# Reading a nanobody interface on stringent starvation protein A

The target was the GST C-terminal domain of the stringent starvation protein A homolog from Histophilus somni: YPVSRGKSRLLMLRIEQDWYPVLEKAEKGSESERAIALKQLKEEILAIAPVFSQSLYFMSEEFRLVDCYIAPLLWRMQQLGVVFTGTGSKAIKSYMERVFQRDSFLQSVGEMTPKNLMEDK

The starting binder was a 119-residue nanobody: QVQLVETGGGLVQPGGSLRLSCAASGFPVRFFLFGWARQVPGKGLEWVSRILFFGGPRYQDSVKGRFTISRDNAKSTVYLQMNSLKPEDTAVYYCAKLSFVGRGIEVLWGQGTQVTVSS

The predicted pose of the binder on its target:
Amino acid sequence: YPVSRGKSRLLMLRIEQDWYPVLEKAEKGSESERAIALKQLKEEILAIAPVFSQSLYFMSEEFRLVDCYIAPLLWRMQQLGVVFTGTGSKAIKSYMERVFQRDSFLQSVGEMTPKNLMEDK
Amino acid sequence: QVQLVETGGGLVQPGGSLRLSCAASGFPVRFFLFGWARQVPGKGLEWVSRILFFGGPRYQDSVKGRFTISRDNAKSTVYLQMNSLKPEDTAVYYCAKLSFVGRGIEVLWGQGTQVTVSS
């Protein structure tokens, strides 16, 4: 294995084990539990903000599977009203703009057919 | 209850302009990704423009410089300003809200508004 593949798999495991459970608590919890969980996630993401500016994608100039783990996390945090501000926030926002505008990303994670063109039953 | 309602379509001559509006209800628009897609006669559905949470617009190459997507968070409305319209722009235009649910994207579509560019 190339060293970059091994690092990507380890990182996806850490994202799934360390960050996604906190996100789920934010989505399912009370207002106060949500605020605590989102504050934790926001701080941890901002702590690695330079990683988002080093390359076009997460740790790479090419879109990779690890982006399919980190990008949905960021999107779901945004839907809960998280606002990235301060040092490093521009790098995170720029990464989100690059990934969320990709047709290949949107097609891999979403339906493109308008609902009202199909009979609503 | 969440919904999107498009207005502003119609018949216009080549070179003309139209402004499409997409009124959103039931959610804060600034937290979501929005887009406009169009169904061109005899062709499939295609994305025209998207606008991110932070106001970063993107455009299909064929409409760059002619179309402008924008968002007014206070009015809960997304706009598509269409200038220098061509017959090739004739289509049903749909507003879309993209939400991430679980591990995938769900798209909420409006009903669509007809734009016809003809002499």

The site was mostly helical. Target Pro72, Trp75, Met96, Phe100, Leu106 and Val109 offered nonpolar surface, with polar groups from Glu16, Arg76, Gln78, Gln79, Glu97 and Gln101.

All structures and binding outcomes here were computed, and none came from an experiment. Numbering is sequential along each chain, with no antibody scheme. Each round modified the best design so far, the incumbent, beginning with a nanobody that had no reliable bound pose.

## Round 1: L52N

For predicted binding, L52N was detrimental. It replaced a CDR2 leucine with a polar amide of similar size. Neither version docked convincingly, so no contact explained the loss.

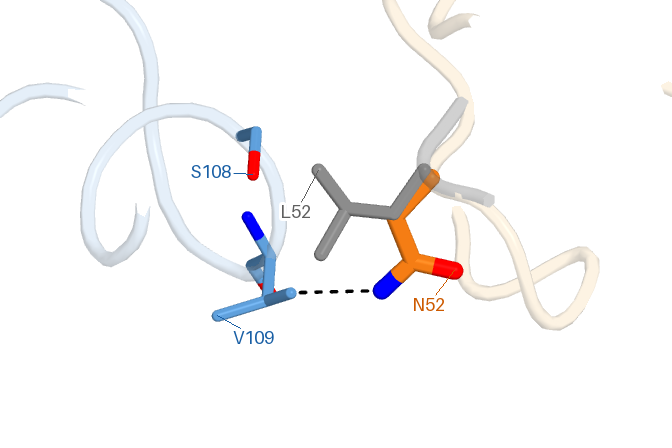
L52N near target Ser108 and Val109, with the old binder laid onto the new pose (old side chain gray, new orange, target residues blue). Only one of the repeated predictions is pictured each time, with dashes for its possible hydrogen bonds; the text follows the consensus of the predictions, so the two can differ.

## Round 2: R30N

The computed verdict on R30N was unfavorable. CDR1 gave up a long, positively charged side chain, but without a settled pose no partner could be assigned to it.

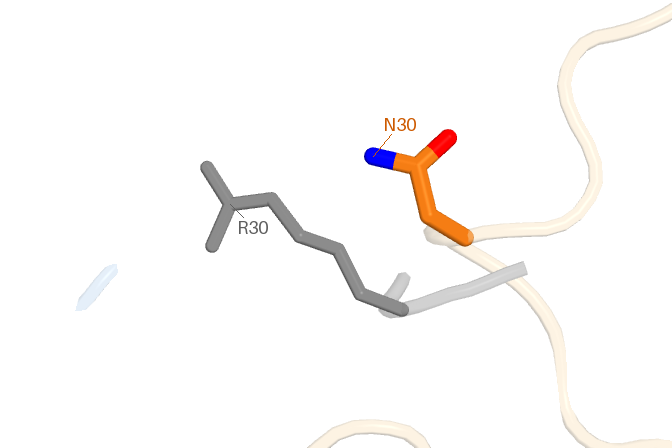
R30N, with no target residue close enough to draw.

## Round 3: R50K

The R50K variant's estimated affinity was below the incumbent's. Lysine kept the charge in CDR2, so arginine's shape or hydrogen bonding may have mattered, though the binding mode remained unresolved.

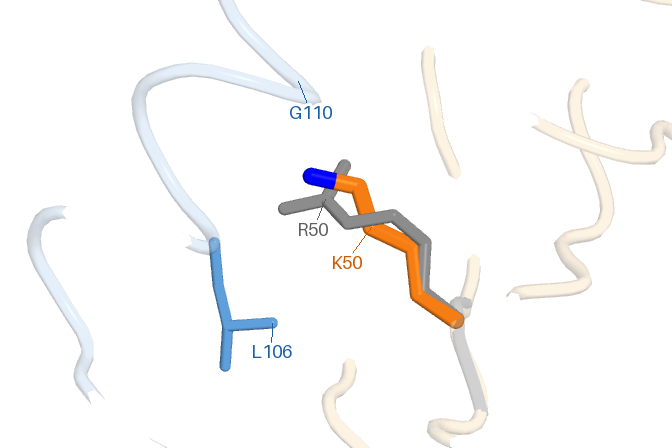
R50K near target Leu106 and Gly110, with the old binder superposed on the new pose.

## Round 4: F32S+G104F

With F32S+G104F, the binder was predicted to underperform the incumbent. CDR1 lost an aromatic ring while CDR3 gained one in place of a flexible glycine. Docking stayed uncertain, and the two effects could not be separated.

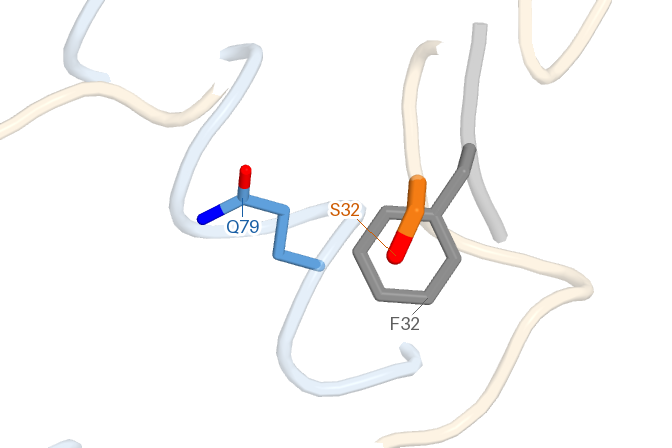
F32S beside target Gln79.

## Round 5: I105H

Simply put, I105H was expected to bind worse. A polar imidazole replaced a branched hydrocarbon in CDR3, suggesting a preference for nonpolar bulk, although there were no trustworthy contacts to check.

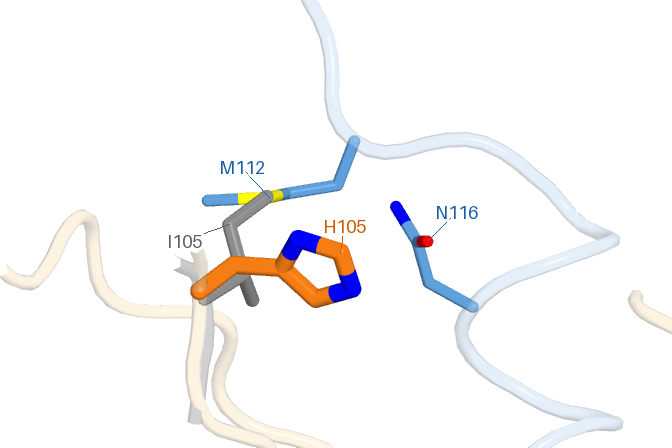
I105H near target Met112 and Asn116, with the old binder overlaid on the new pose.

## Round 6: I105V+V107E

In the modelling, I105V+V107E appeared to compromise binding. The pair trimmed one CDR3 side chain and charged another. With the complex still ill defined, either could have been responsible.

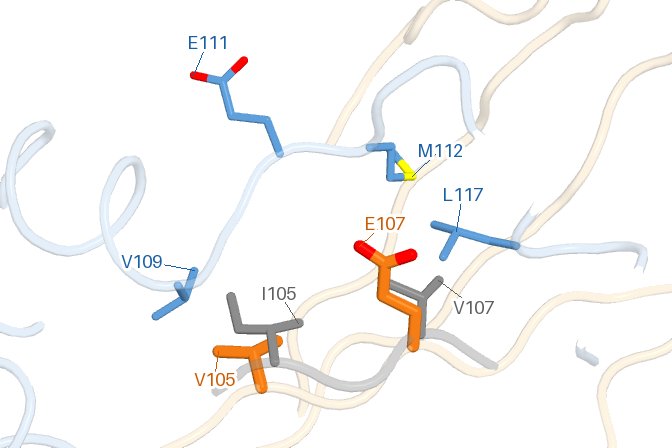
I105V+V107E near target Val109, Glu111, Met112 and Leu117, with the old binder overlaid on the new pose.

## Round 7: L98P

As far as modelled binding went, L98P was harmful. Proline removed a backbone NH at the base of CDR3 and may have distorted the loop, but no dependable pose supported that reading.

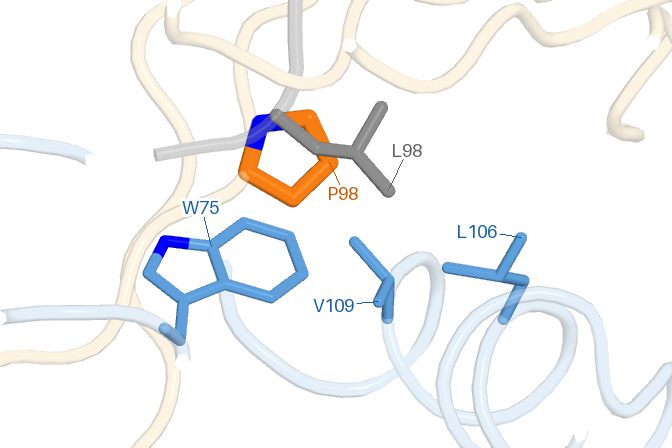
L98P with target Trp75, Leu106 and Val109.

## Round 8: I51S

For I51S, the prediction was unfavorable. This CDR2 position usually faces into the nanobody fold, so serine may have loosened the loop's support. The interface itself remained undetermined.

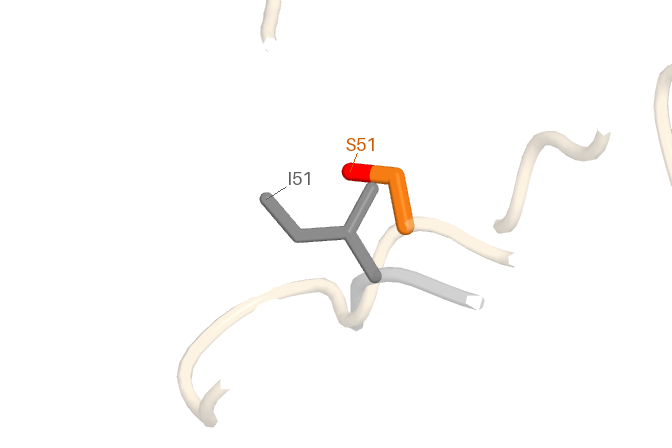
I51S, with no target residue within drawing range.

## Round 9: F31W

F31W was estimated to have lower affinity than the incumbent. Enlarging this CDR1 aromatic left the nanobody without a clear placement, and thus without contacts to explain the decline.

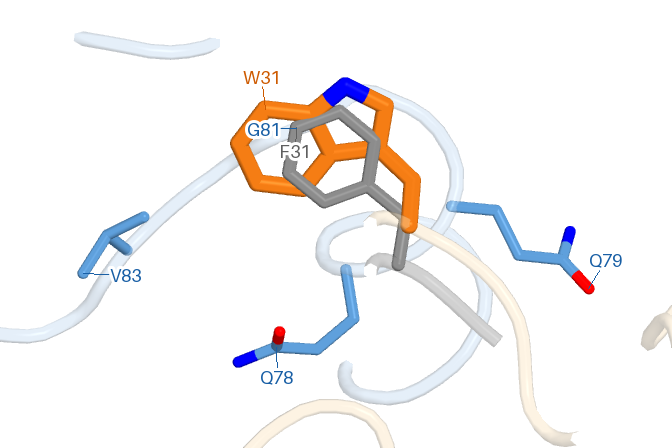
F31W with target Gln78, Gln79, Gly81 and Val83.

## Round 10: G102P

Carrying G102P, the binder fell behind in predicted binding. Proline may have excluded a CDR3 conformation open to glycine, though neither form docked reliably. The starting nanobody remained the incumbent.

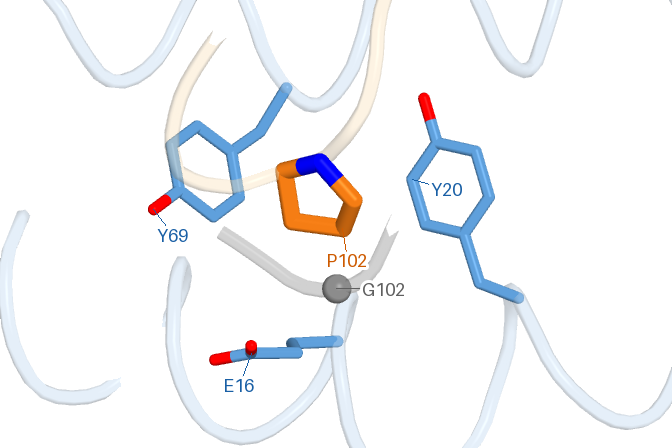
G102P near target Glu16, Tyr20 and Tyr69, with the old binder superposed on the new pose.

## Round 11: F31N

The upshot for F31N was far better predicted binding, and it became the incumbent. A well-defined pose emerged, with Asn31 in CDR1 lying against target Gln79 and hydrogen bonding to its backbone. A compact amide probably suited this polar spot better than the bulky rings of phenylalanine or tryptophan.

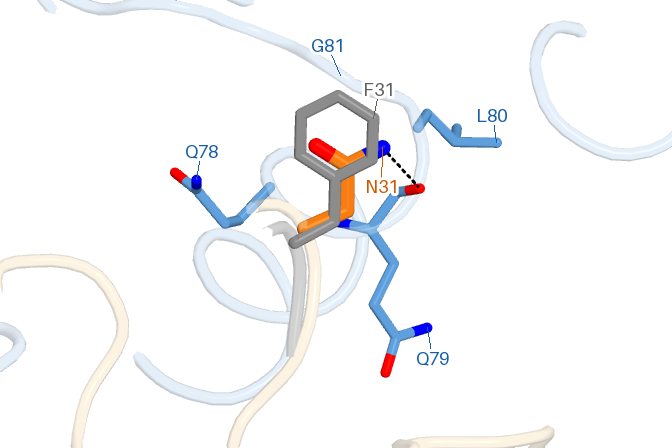
F31N with target Gln78, Gln79, Leu80 and Gly81.

## Round 12: R30N+G102D

By the calculation, R30N+G102D appeared to compromise binding severely. The defined pose was lost. Binder Arg30 had only grazed target Gln78 and Val83, while Gly102 in CDR3 had made a backbone hydrogen bond to target Arg76. Aspartate may have upset that geometry, but R30N had also hurt alone earlier, so neither substitution could take all the blame.

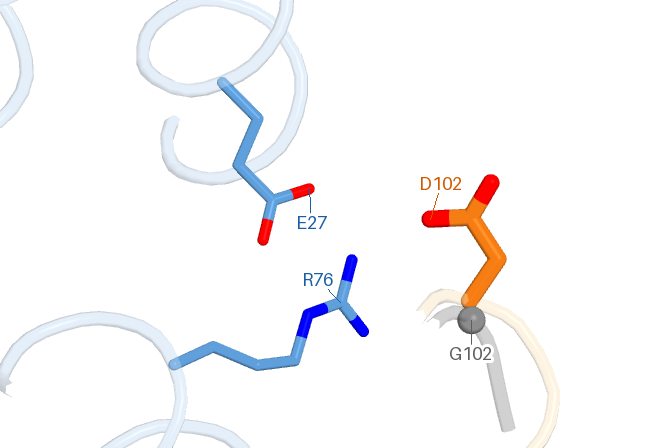
G102D near target Glu27 and Arg76, with the variant laid onto the earlier design's pose.

## Round 13: F100M+G104R

In terms of predicted binding, F100M+G104R was beneficial, and both CDR3 substitutions were carried forward. Like the phenylalanine before it, Met100 nestled against target Pro72, Trp75, Arg76 and Val109, with a backbone hydrogen bond to Gln79. Arg104, like the glycine, only brushed target Val109.

Elsewhere, binder Arg103 gained packing against target Pro72, while binder Phe53 lost contact with target Met96. The loop may have settled more comfortably, but these similar contacts did not clearly explain the gain or single out either substitution.

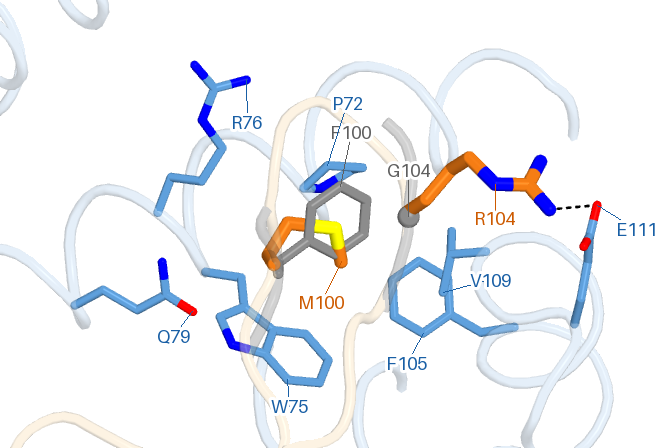
F100M+G104R among target Pro72, Trp75, Arg76, Gln79 and Val109.

## Round 14: L52K+R104Y

The modelled verdict on L52K+R104Y was strongly unfavorable. Leu52 in CDR2 had rested against target Glu97, Phe100 and Gln101. Lysine kept Gln101 and formed a salt bridge with Glu97, but lost the phenylalanine. Tyr104 still only skimmed target Val109.

The pose also moved: binder Arg58 left target Gln101, and binder Met100 exchanged target Val109 for Phe105. Together with L52N, this suggested that position 52 preferred a nonpolar side chain, although the tyrosine may have contributed.

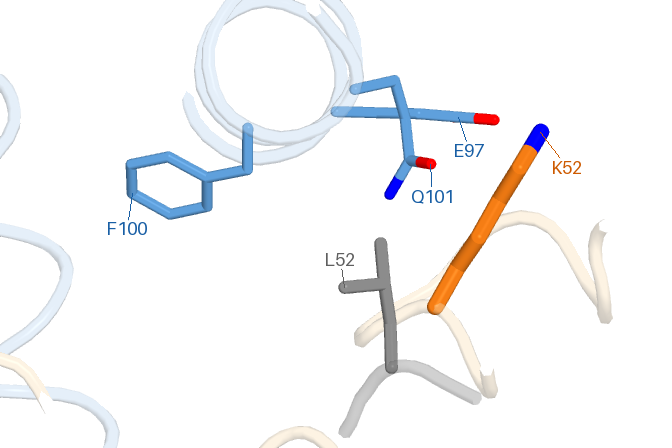
L52K with target Glu97, Phe100 and Gln101.

## Round 15: R58H+R103Y

The estimated affinity of R58H+R103Y was close to that of the incumbent, which stayed. In CDR2, arginine's packing against target Gln101 gave way to glancing histidine contacts with Gln101 and Asp103. In CDR3, tyrosine preserved packing with target Tyr20 and Pro72 but forfeited the salt bridge to Glu16. New contacts from binder Leu45 to target Met118, and from binder Phe53 to target Met96, may have compensated.

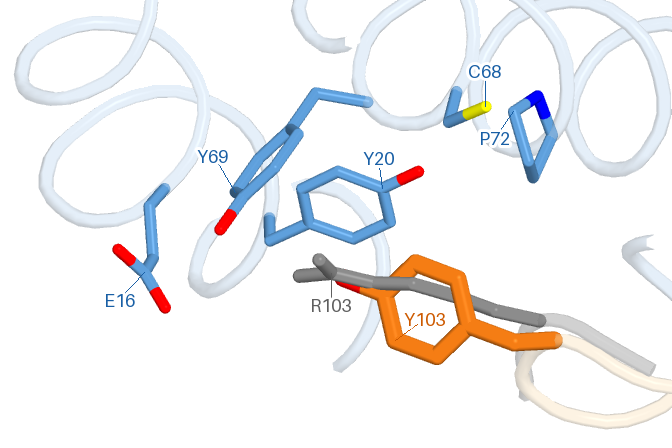
R103Y with target Glu16, Tyr20, Cys68, Tyr69 and Pro72.

## Round 16: L33N

With L33N in place, the binder underperformed the incumbent in the prediction. This CDR1 position still lay against target Trp75 and gained a hydrogen bond to Gln78, but binder Phe53 lost its own contact with Trp75. The added bond apparently did not repay the weaker nonpolar cover around the indole.

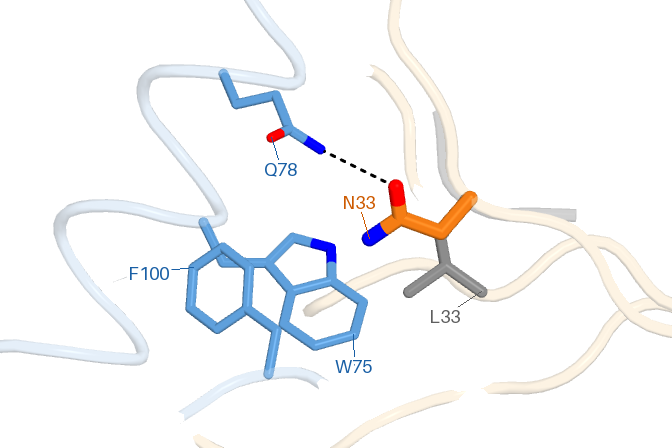
L33N with target Trp75, Gln78 and Phe100.

## Round 17: F54S+I105D

In short, F54S+I105D was expected to bind far worse, and no credible pose survived. Phe54 in CDR2 had covered target Met96 and Glu97. Ile105 in CDR3 had fitted against target Trp75, Leu106 and Val109, sharing a main-chain hydrogen bond with the valine. Losing a ring and putting a charge against nonpolar surface were both plausibly costly, in unknown proportions.

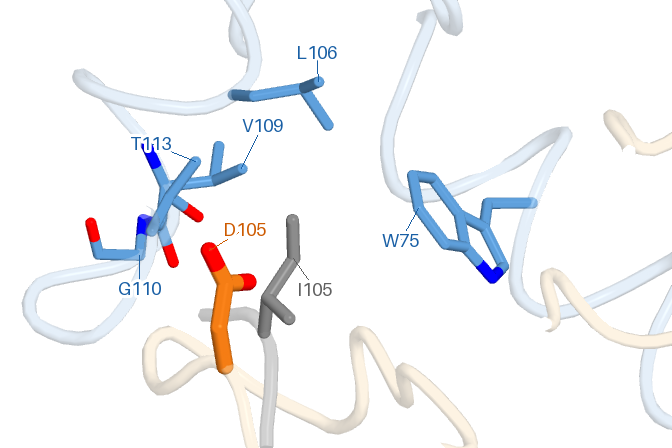
I105D near target Trp75, Leu106 and Val109, with the variant laid onto the earlier design's pose.

## Round 18: P57T

According to the calculation, P57T appeared to boost binding, and it was kept. Neither proline nor threonine made a persistent target contact at this CDR2 position. Nearby, however, binder Phe53 regained target Met96, and the backbones of Phe54 and Gly56 formed hydrogen bonds to target Glu97. Releasing the proline's constraint probably let the loop sit closer.

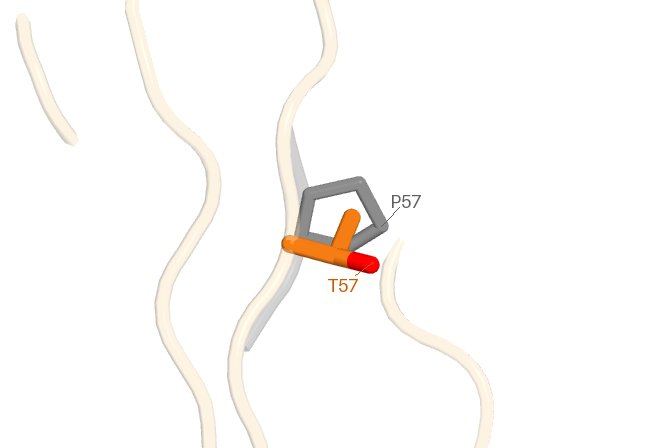
P57T, with no target residue near enough to show.

## What this target wants from a binder

The best design, F31N+P57T+F100M+G104R, had a confidently modelled interface and was predicted to bind far better than the start: QVQLVETGGGLVQPGGSLRLSCAASGFPVRNFLFGWARQVPGKGLEWVSRILFFGGTRYQDSVKGRFTISRDNAKSTVYLQMNSLKPEDTAVYYCAKLSMVGRRIEVLWGQGTQVTVSS

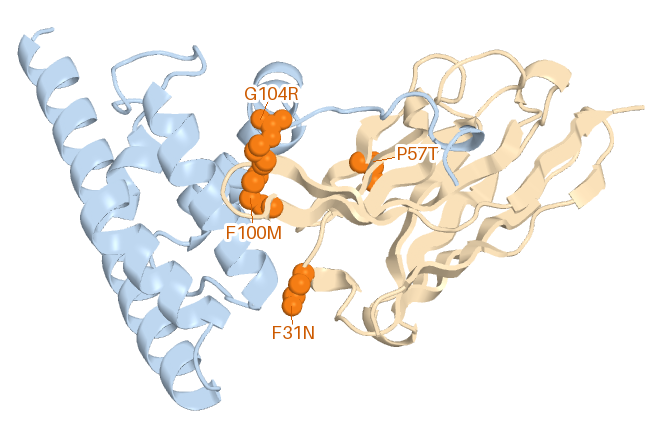
The whole final complex, with the target pale blue, the binder pale orange and side chains that differ from the start as orange spheres.

The predictions favored a nonpolar core around target Trp75, supplied by binder Leu33, Phe53, Leu98, Met100 and Ile105. Binder Leu52 and Phe54 extended that cover along the helix bearing target Met96, Glu97 and Gln101. Framework Leu45, Trp47 and Trp109, never varied, met the target stretch from Met112 to Leu117.

Around the core, they favored a small amide at binder position 31, beside target Gln79, and backbones able to hydrogen bond: Gly102 to target Arg76, and CDR2 to target Glu97, with threonine preferred over proline at 57. Met100 and Arg104 were supported only as a pair. Binder Arg58 and Arg103 formed salt bridges with target Asp103 and Glu16, respectively, although replacing both had been about neutral in an earlier incumbent.

The predictions argued against large aromatics at binder position 31, proline at 98 or 102, polar replacements at 33, 51, 52 or 105, and the tested exchanges of Arg30 and Arg50. Variants that gained a hydrogen bond or salt bridge while giving up packing against target Trp75 or Phe100 were predicted to bind worse.